Engineer: The target is a bacterial polymerase nucleotidyl transferase domain-containing protein: MPTPRPTDPILARFRTALAETYGDRLARAVLYGSRARGEAQPDSDYDIAVFLRDMPDRFVEMNRLADLGTAILYETGGVIHALPYPATTYDDVRMPLMHEIRAEGLDL

The starting binder is a nanobody: EVQLVESGGGLVQPGRSLTLSCAASGFTVSSYDMGWYRQAPGKQRELVAAILKFNTLYADSVKGRFTISRDNAKNSIYLQMNSLRPEDTALYYCAAYDHVDMEDYWGQGTQVTVSS

Predicted complex (target, then binder):
């Protein structure tokens, strides 16, 4: 059976915001860090890696994700730290963070 | 300018220990994800160990034998390699990643040869 998506309302809200913002450009969004490992404190941040199929200007996407995170903060009190990556980066063997994401990450 | 300089490689007998060092300049080692990679002849470069902000990763083949560590005062990372095996023979690289700017940095590598 497939692994269920995280049921956290903050993550569900962010997943919806990503889908509305990016549509088919959204290849994958992955929760990692202490919340993915089950080690989070109640006030721990949500660390999200957002993988996009087309990203000509990464800084533009960083700002858009920051705006989405700010909206989530105002609505829920949850702190989202989200960074965008080219979709091909998920499989990059040279980047240590991607080893963590592939091993421990939870798809939104 | 970012630089990474590896040292500590050499020829050792199986079962012995070796410590690799990586001195960083141009950035603070606590600010980036850092790791040790290795490449044996005819093989692809593979992750050996990494130290991230809140996590430490090891390849399955080295768990329990190798330990990565960070010394902020010396702006360096280390790889303690115990119970070395011939299969650990490789060119070992230090790497640093700035995933905000999507920049990776690599040292020149230090050779480790485990042989009788």
């Amino acid at each position: 059976m497939p692994t269920p998506r995280p049921t956290d309302p903050i993550l569900a809200r962010f997943r919806t915001a990503l889908a509305e913002t990016y549509g088919d450009r959204l290849a994958r969004a992955v929760l990692y860090g202490s919340r993915a490992r089950g080690e989070a404190q109640p006030d721990s941040d949500y660390d999200i890696a957002v993988f996009l199929r087309d990203m000509p200007d990464r800084f533009v996407e960083m700002n858009r994700l920051a705006d989405l995170g700010t909206a989530i903060l105002y609505e829920t009190g949850g702190v989202i730290h989200a960074l965008p990556y080219p979709a091909t980066t998920y499989d990059d063997v040279r980047m240590p963070l991607m080893h963590e994401i592939r091993a421990e990450g939870l798809d939104l | 300018e970012v630089q990474l300089v590896e040292s500590g490689g050499g020829l050792v007998q199986p079962g012995r220990s070796l410590t690799l060092s990586c001195a960083a300049s141009g950035f603070t080692v606590s600010s980036y994800d850092m790791g040790w990679y290795r490449q044996a002849p005819g093989k692809q470069r593979e992750l050996v160990a990494a130290i991230l902000k809140f996590n430490t990763l090891y390849a399955d083949s080295v768990k329990g034998r190798f330990t990565i560590s960070r010394d902020n005062a010396k702006n360096s990372i280390y790889l303690q390699m115990n119970s070395l095996r011939p299969e650990d023979t490789a060119l070992y690289y230090c790497a640093a990643y700035d995933h905000v700017d999507m920049e990776d940095y690599w040292g020149q590598g230090t050779q480790v040869t485990v042989s009788s």

Where do they meet?

Analyst: The site centres on the target's Arg94 and Met95 in a loop and Pro96, Leu97, His99, Glu100 and Glu104 in the helix that follows, along with Arg58 and Tyr85. The nanobody engages it through its CDR2 and CDR3 loops and several framework residues. Numbering runs sequentially along each chain, with no antibody scheme. All structures and outcomes here are predictions, untested by experiment.

Engineer: The binder's Met102, in CDR3, rests against the target's Arg58 and Tyr85. True or false: M102F weakens binding.

Analyst: True, predicted binding is weaker than for the starting design, which remains the current lead. No reliable pose emerges, so the new contacts are unknown. A rigid ring may fit poorly where flexible methionine can bend.

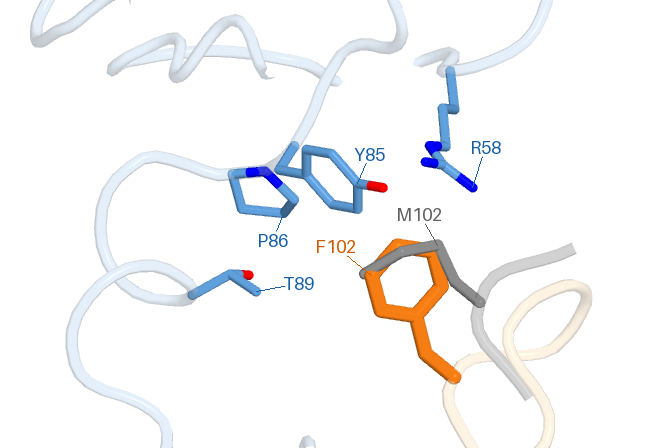
M102F beside target Arg58 and Tyr85, with the old side chain gray, the new one orange and target residues blue. Each close-up shows one of several predicted models, with close polar atoms joined by dashes; only those that persist from model to model count as bonds in the text.

Engineer: What does M102I, at the same contact, do to affinity?

Analyst: It reduces predicted affinity, again without a dependable pose. Isoleucine is hydrophobic too, but shorter and branched near the backbone, which suggests that reach and shape matter here.

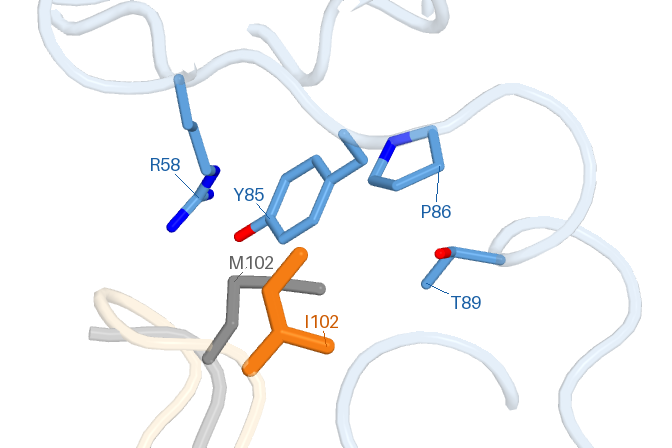
M102I with target Arg58, Tyr85, Pro86 and Thr89.

Engineer: The binder's Leu57, in CDR2, lies against the target's His99 and Glu100. Does L57S lose or gain affinity?

Analyst: It loses affinity in the prediction, and its placement is uncertain. Small, polar serine probably cannot cover the helix surface as leucine does.

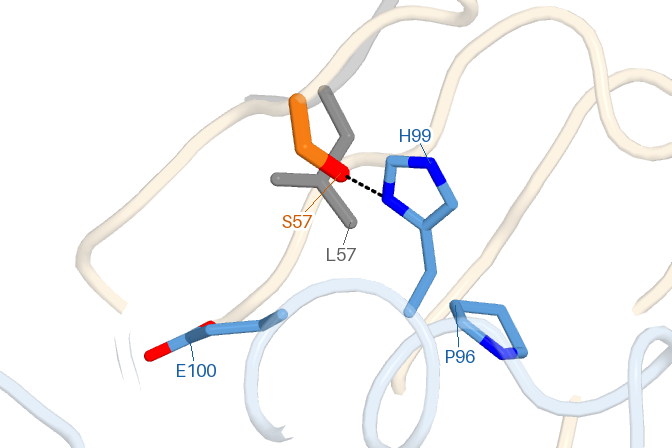
L57S with target Pro96, His99 and Glu100.

Engineer: Nearby, the binder's Asn55 touches target Glu100 and hydrogen-bonds to Glu104. Is N55H a help, a hindrance or neither?

Analyst: A hindrance to modelled binding. There is no trustworthy pose to inspect, but the bulkier ring may be unable to place a hydrogen-bond donor where the amide does.

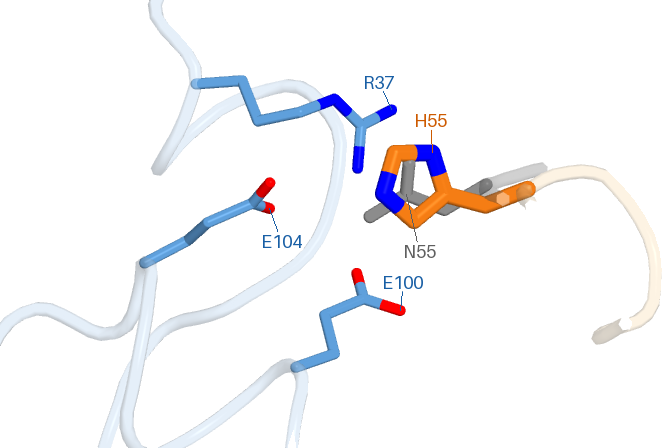
N55H with target Arg37, Glu100 and Glu104.

Engineer: The backbone of the binder's Val100 hydrogen-bonds to target Arg58, which Met102 also touches. Determine whether binding rises after V100D/M102I.

Analyst: No, computed binding falls, and the complex is poorly defined. Aspartate could in principle pair with arginine, but it does not rescue M102I, which is unfavorable alone. Its own effect is unresolved.

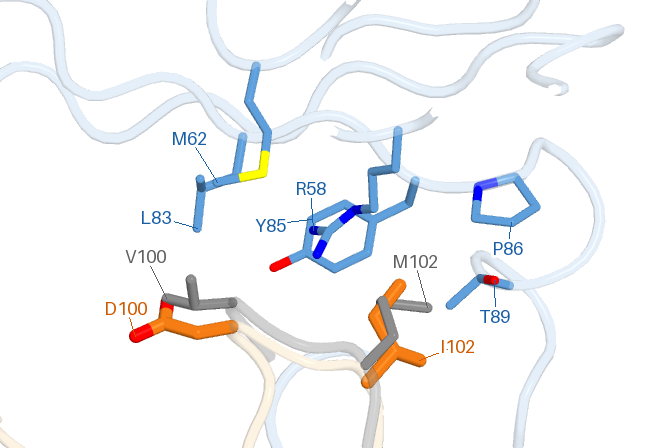
V100D/M102I with target Arg58, Met62, Leu83 and Tyr85.

Engineer: In CDR2, Leu52 contacts the target's Pro96, Leu97 and Glu100, while Phe54 grazes its Arg37. Is it true that L52S/F54W binds more poorly than the current lead?

Analyst: Yes, it is predicted to bind far more poorly, with no settled pose. Losing leucine's hydrophobic contact is a plausible cause, though this pair cannot separate the two replacements.

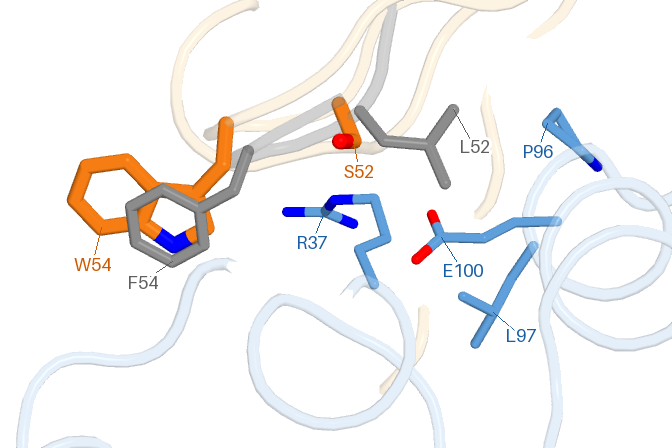
L52S/F54W laid onto the earlier design's pose, with target Arg37, Pro96, Leu97 and Glu100.

Engineer: N55G/M102G changes the binder residues facing target Glu100 and Glu104 on one side, and Arg58 and Tyr85 on the other. True or false: it weakens binding.

Analyst: True, and the predicted loss is large. The pose is unreliable, but glycine leaves no side chain for either contact and may also loosen both loops. How the loss divides is unknown.

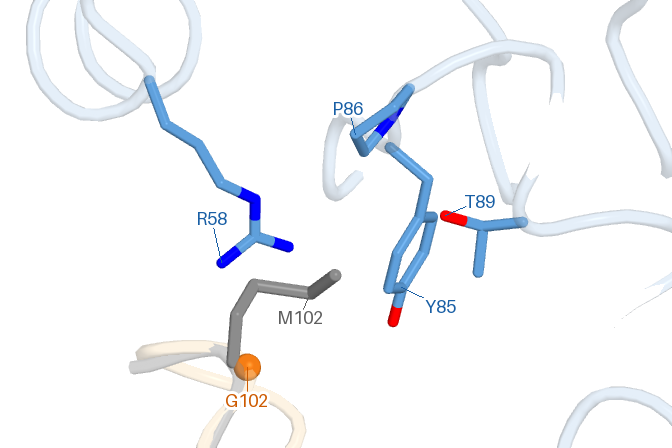
M102G from the paired variant, laid onto the earlier design's pose, with target Arg58 and Tyr85.

Engineer: What does M102V alone do to affinity, given methionine's contacts with target Arg58 and Tyr85?

Analyst: It sharply reduces predicted affinity and yields no credible pose. Valine is shorter still than isoleucine, consistent with this position needing a long, flexible side chain.

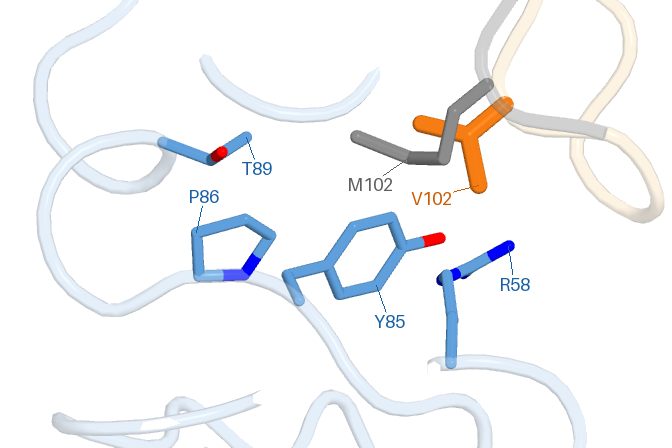
M102V with target Arg58, Tyr85, Pro86 and Thr89.

Engineer: Tyr97, in CDR3, lies along the target's Arg94, Met95 and Pro96 and hydrogen-bonds to the Arg94 backbone. Does Y97R lose or gain affinity?

Analyst: It loses a great deal of computed affinity. Its contacts cannot be assigned, but arginine gives up the aromatic face and probably brings positive charge close to target Arg94.

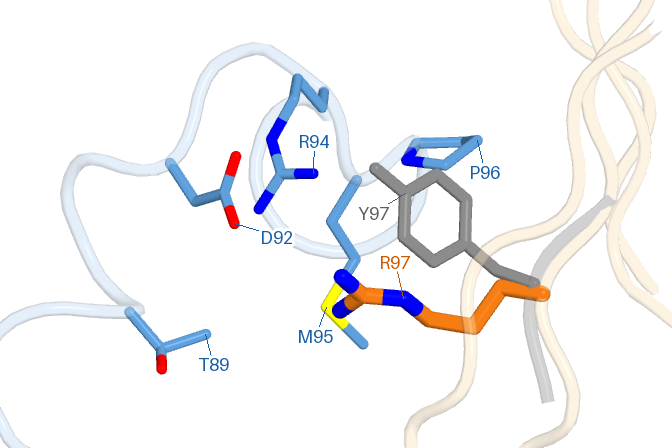
Y97R laid onto the earlier design's pose, with target Arg94, Met95 and Pro96.

Engineer: Back at the binder's Leu57, against target His99 and Glu100, what is your verdict on L57D?

Analyst: A major hindrance to predicted binding, with no clear pose. Like serine, aspartate gives up hydrophobic surface, and repulsion from target Glu100 may explain why it costs more.

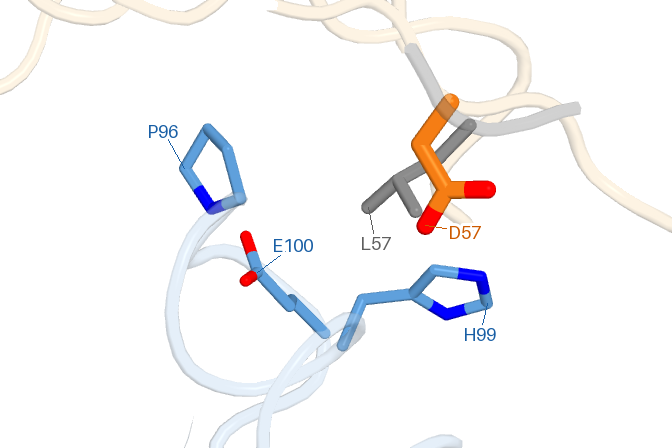
L57D with target Pro96, His99 and Glu100.

Engineer: Asp33, in CDR1, only brushes target Leu97. The binder's own His99, in CDR3, touches target Tyr85, Met95 and Leu97, hydrogen-bonding to Tyr85 and, through its backbone, to Arg58. Does binding rise after D33I/H99I?

Analyst: No, modelled binding falls steeply, leaving the arrangement uncertain. Isoleucine cannot make histidine's side-chain hydrogen bond and its branched shape may fit badly, but either replacement could be responsible.

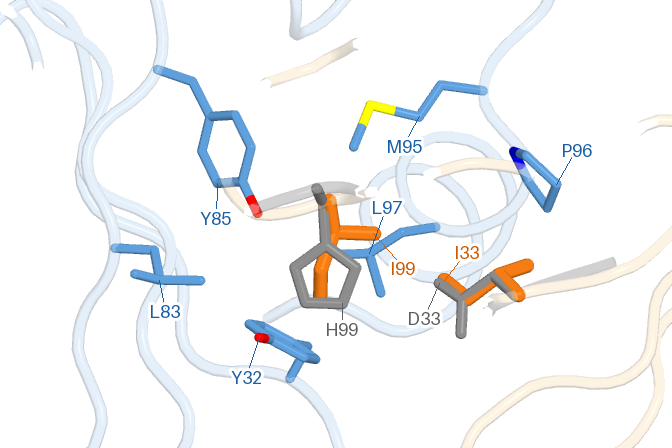
D33I/H99I laid onto the earlier design's pose, with target Tyr85, Met95, Pro96 and Leu97.

Engineer: H99Y changes only that binder histidine, beside target Tyr85, Met95 and Leu97. Does this variant bind more poorly than the current lead?

Analyst: No, predicted binding is comparable, and the starting design stays. Tyrosine keeps the backbone bond to target Arg58 and the Met95 contact, while trading Tyr85 and Leu97 for Leu83. The bond to Tyr85 therefore seems replaceable.

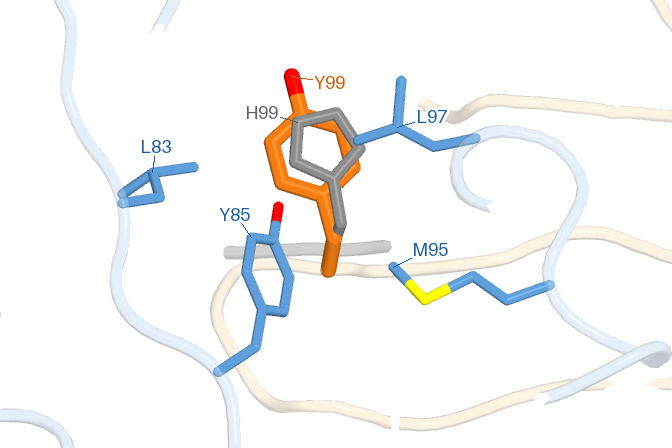
H99Y with target Leu83, Tyr85, Met95 and Leu97.

Engineer: The binder's Leu52 sits on target Pro96, Leu97 and Glu100. True or false: L52S by itself weakens binding.

Analyst: True, it is predicted to be much weaker, with no dependable pose. Serine likely leaves that hydrophobic patch uncovered. This replacement could account for the L52S/F54W result without any harm from tryptophan.

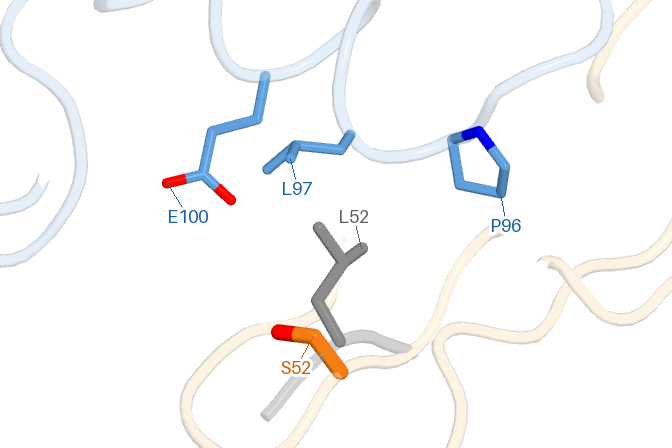
L52S laid onto the earlier design's pose, with target Pro96, Leu97 and Glu100.

Engineer: The binder's Tyr97 has its ring against target Arg94, Met95 and Pro96, plus that hydrogen bond to the Arg94 backbone. What does Y97F do to affinity?

Analyst: It raises predicted affinity, and this variant becomes the current lead. Phenylalanine loses the hydrogen bond but keeps all the ring contacts, and the binder's Leu57 now reaches target Pro96. Taken with Y97R, this suggests the ring is what matters. The hydroxyl's bond may not repay the cost of shedding water.

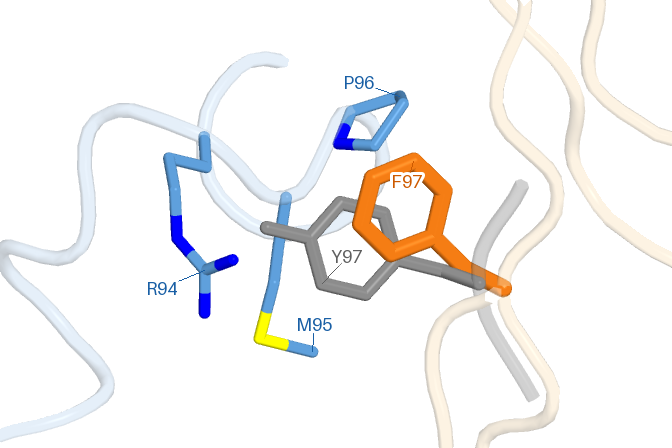
Y97F with target Arg94, Met95 and Pro96.

Engineer: In this lead, the binder's Phe54 hardly meets target Arg37, while its His99 touches target Leu97 and keeps the backbone bond to Arg58. Does F54M/H99N lose or gain affinity?

Analyst: It gains a great deal in the prediction, so both replacements join Y97F in the current lead. Met54 hydrogen-bonds through its backbone to target Arg37, and Asn99 preserves histidine's contacts. The binder's Asp33 also picks up target Pro96, and its Met102 picks up Met95. Less bulky side chains may let the loops settle closer, but neither replacement can be credited alone.

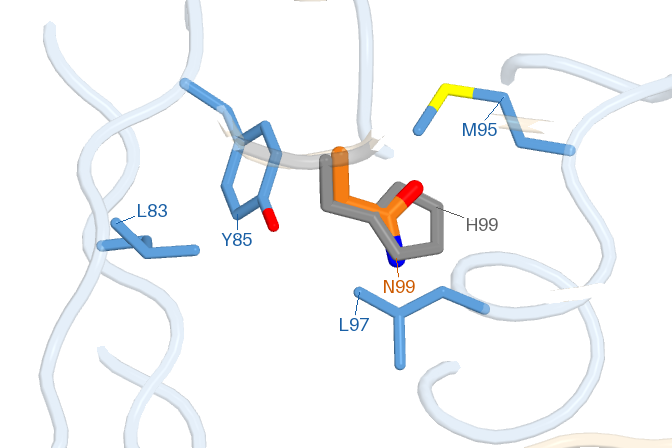
H99N from the paired variant, with target Leu83, Tyr85, Met95 and Leu97.

Engineer: Asp101, in CDR3, makes only glancing contact with target Arg58. Is D101Y a help, a hindrance or neither?

Analyst: Neither, as far as predicted binding goes, so it is not kept. Tyrosine leans on target Phe59, but that contact may be too peripheral to matter.

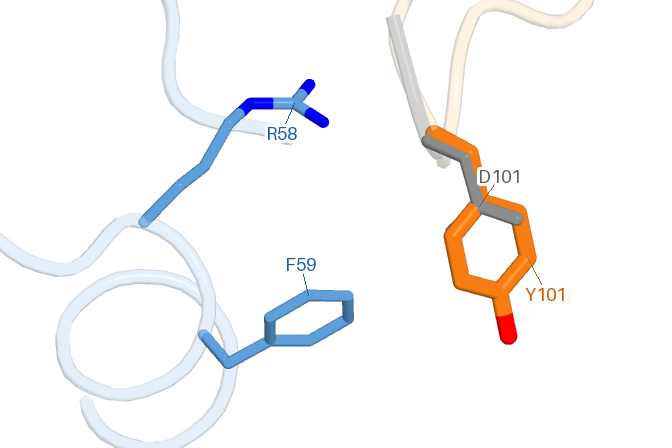
D101Y with target Arg58 and Phe59.

Engineer: The binder's Met54 holds target Arg37 through a backbone hydrogen bond. Determine whether binding rises after M54D.

Analyst: Yes, computed binding rises, making this the current lead. Aspartate keeps that bond, adds a salt bridge to Arg37 and hydrogen-bonds to the backbone of target Ser34. The binder's Lys53 also gains a salt bridge with target Asp47. These pairings apparently outweigh having the like charge of target Glu100 near Asp54.

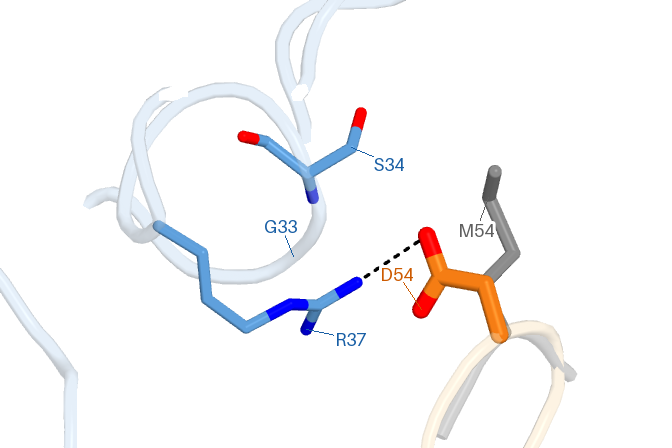
M54D with target Gly33, Ser34 and Arg37.

Engineer: Which design comes out best overall?

Analyst: The one carrying F54D/Y97F/H99N relative to the start. It has a confidently modelled interface and far better predicted binding. Its sequence is: EVQLVESGGGLVQPGRSLTLSCAASGFTVSSYDMGWYRQAPGKQRELVAAILKDNTLYADSVKGRFTISRDNAKNSIYLQMNSLRPEDTALYYCAAFDNVDMEDYWGQGTQVTVSS

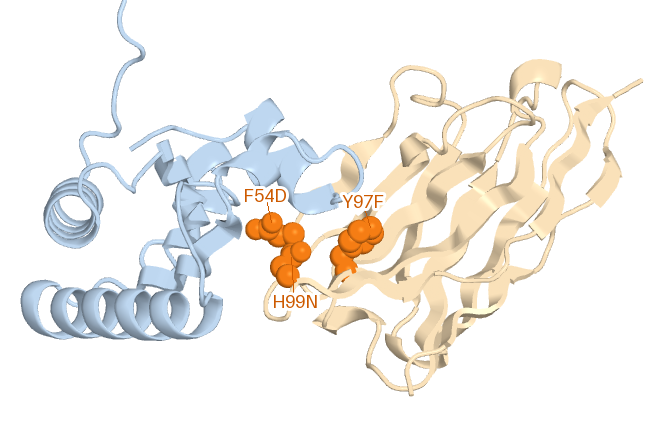
The final complex, with the target pale blue, the binder pale orange and the side chains changed by F54D/Y97F/H99N as orange spheres.

Engineer: What does this target want from a binder?

Analyst: The predictions favor hydrophobic cover around the target's Pro96, supplied by leucines at binder positions 52 and 57 and an aromatic ring at 97, preferably phenylalanine. They also favor long, flexible methionine at 102, against target Arg58, Tyr85 and Met95.

Around that core, they favor matched polar groups: the binder's Asp54 with target Arg37 and Ser34, and its Asn55 with target Glu100 and Glu104. Binder positions 99 and 100 hold target Arg58 through their backbones. Asparagine appears to suit 99, though its benefit is never isolated. The binder's Lys53 pairs with target Asp47, and its Tyr37 and Asp104 hold target Arg94, but no variant tests those positions.

The predictions argue against serine at 52 or 57, negative charge at 57, histidine at 55, arginine at 97, and isoleucine, valine or phenylalanine at 102. An extra aromatic contact at 101 brings no expected gain.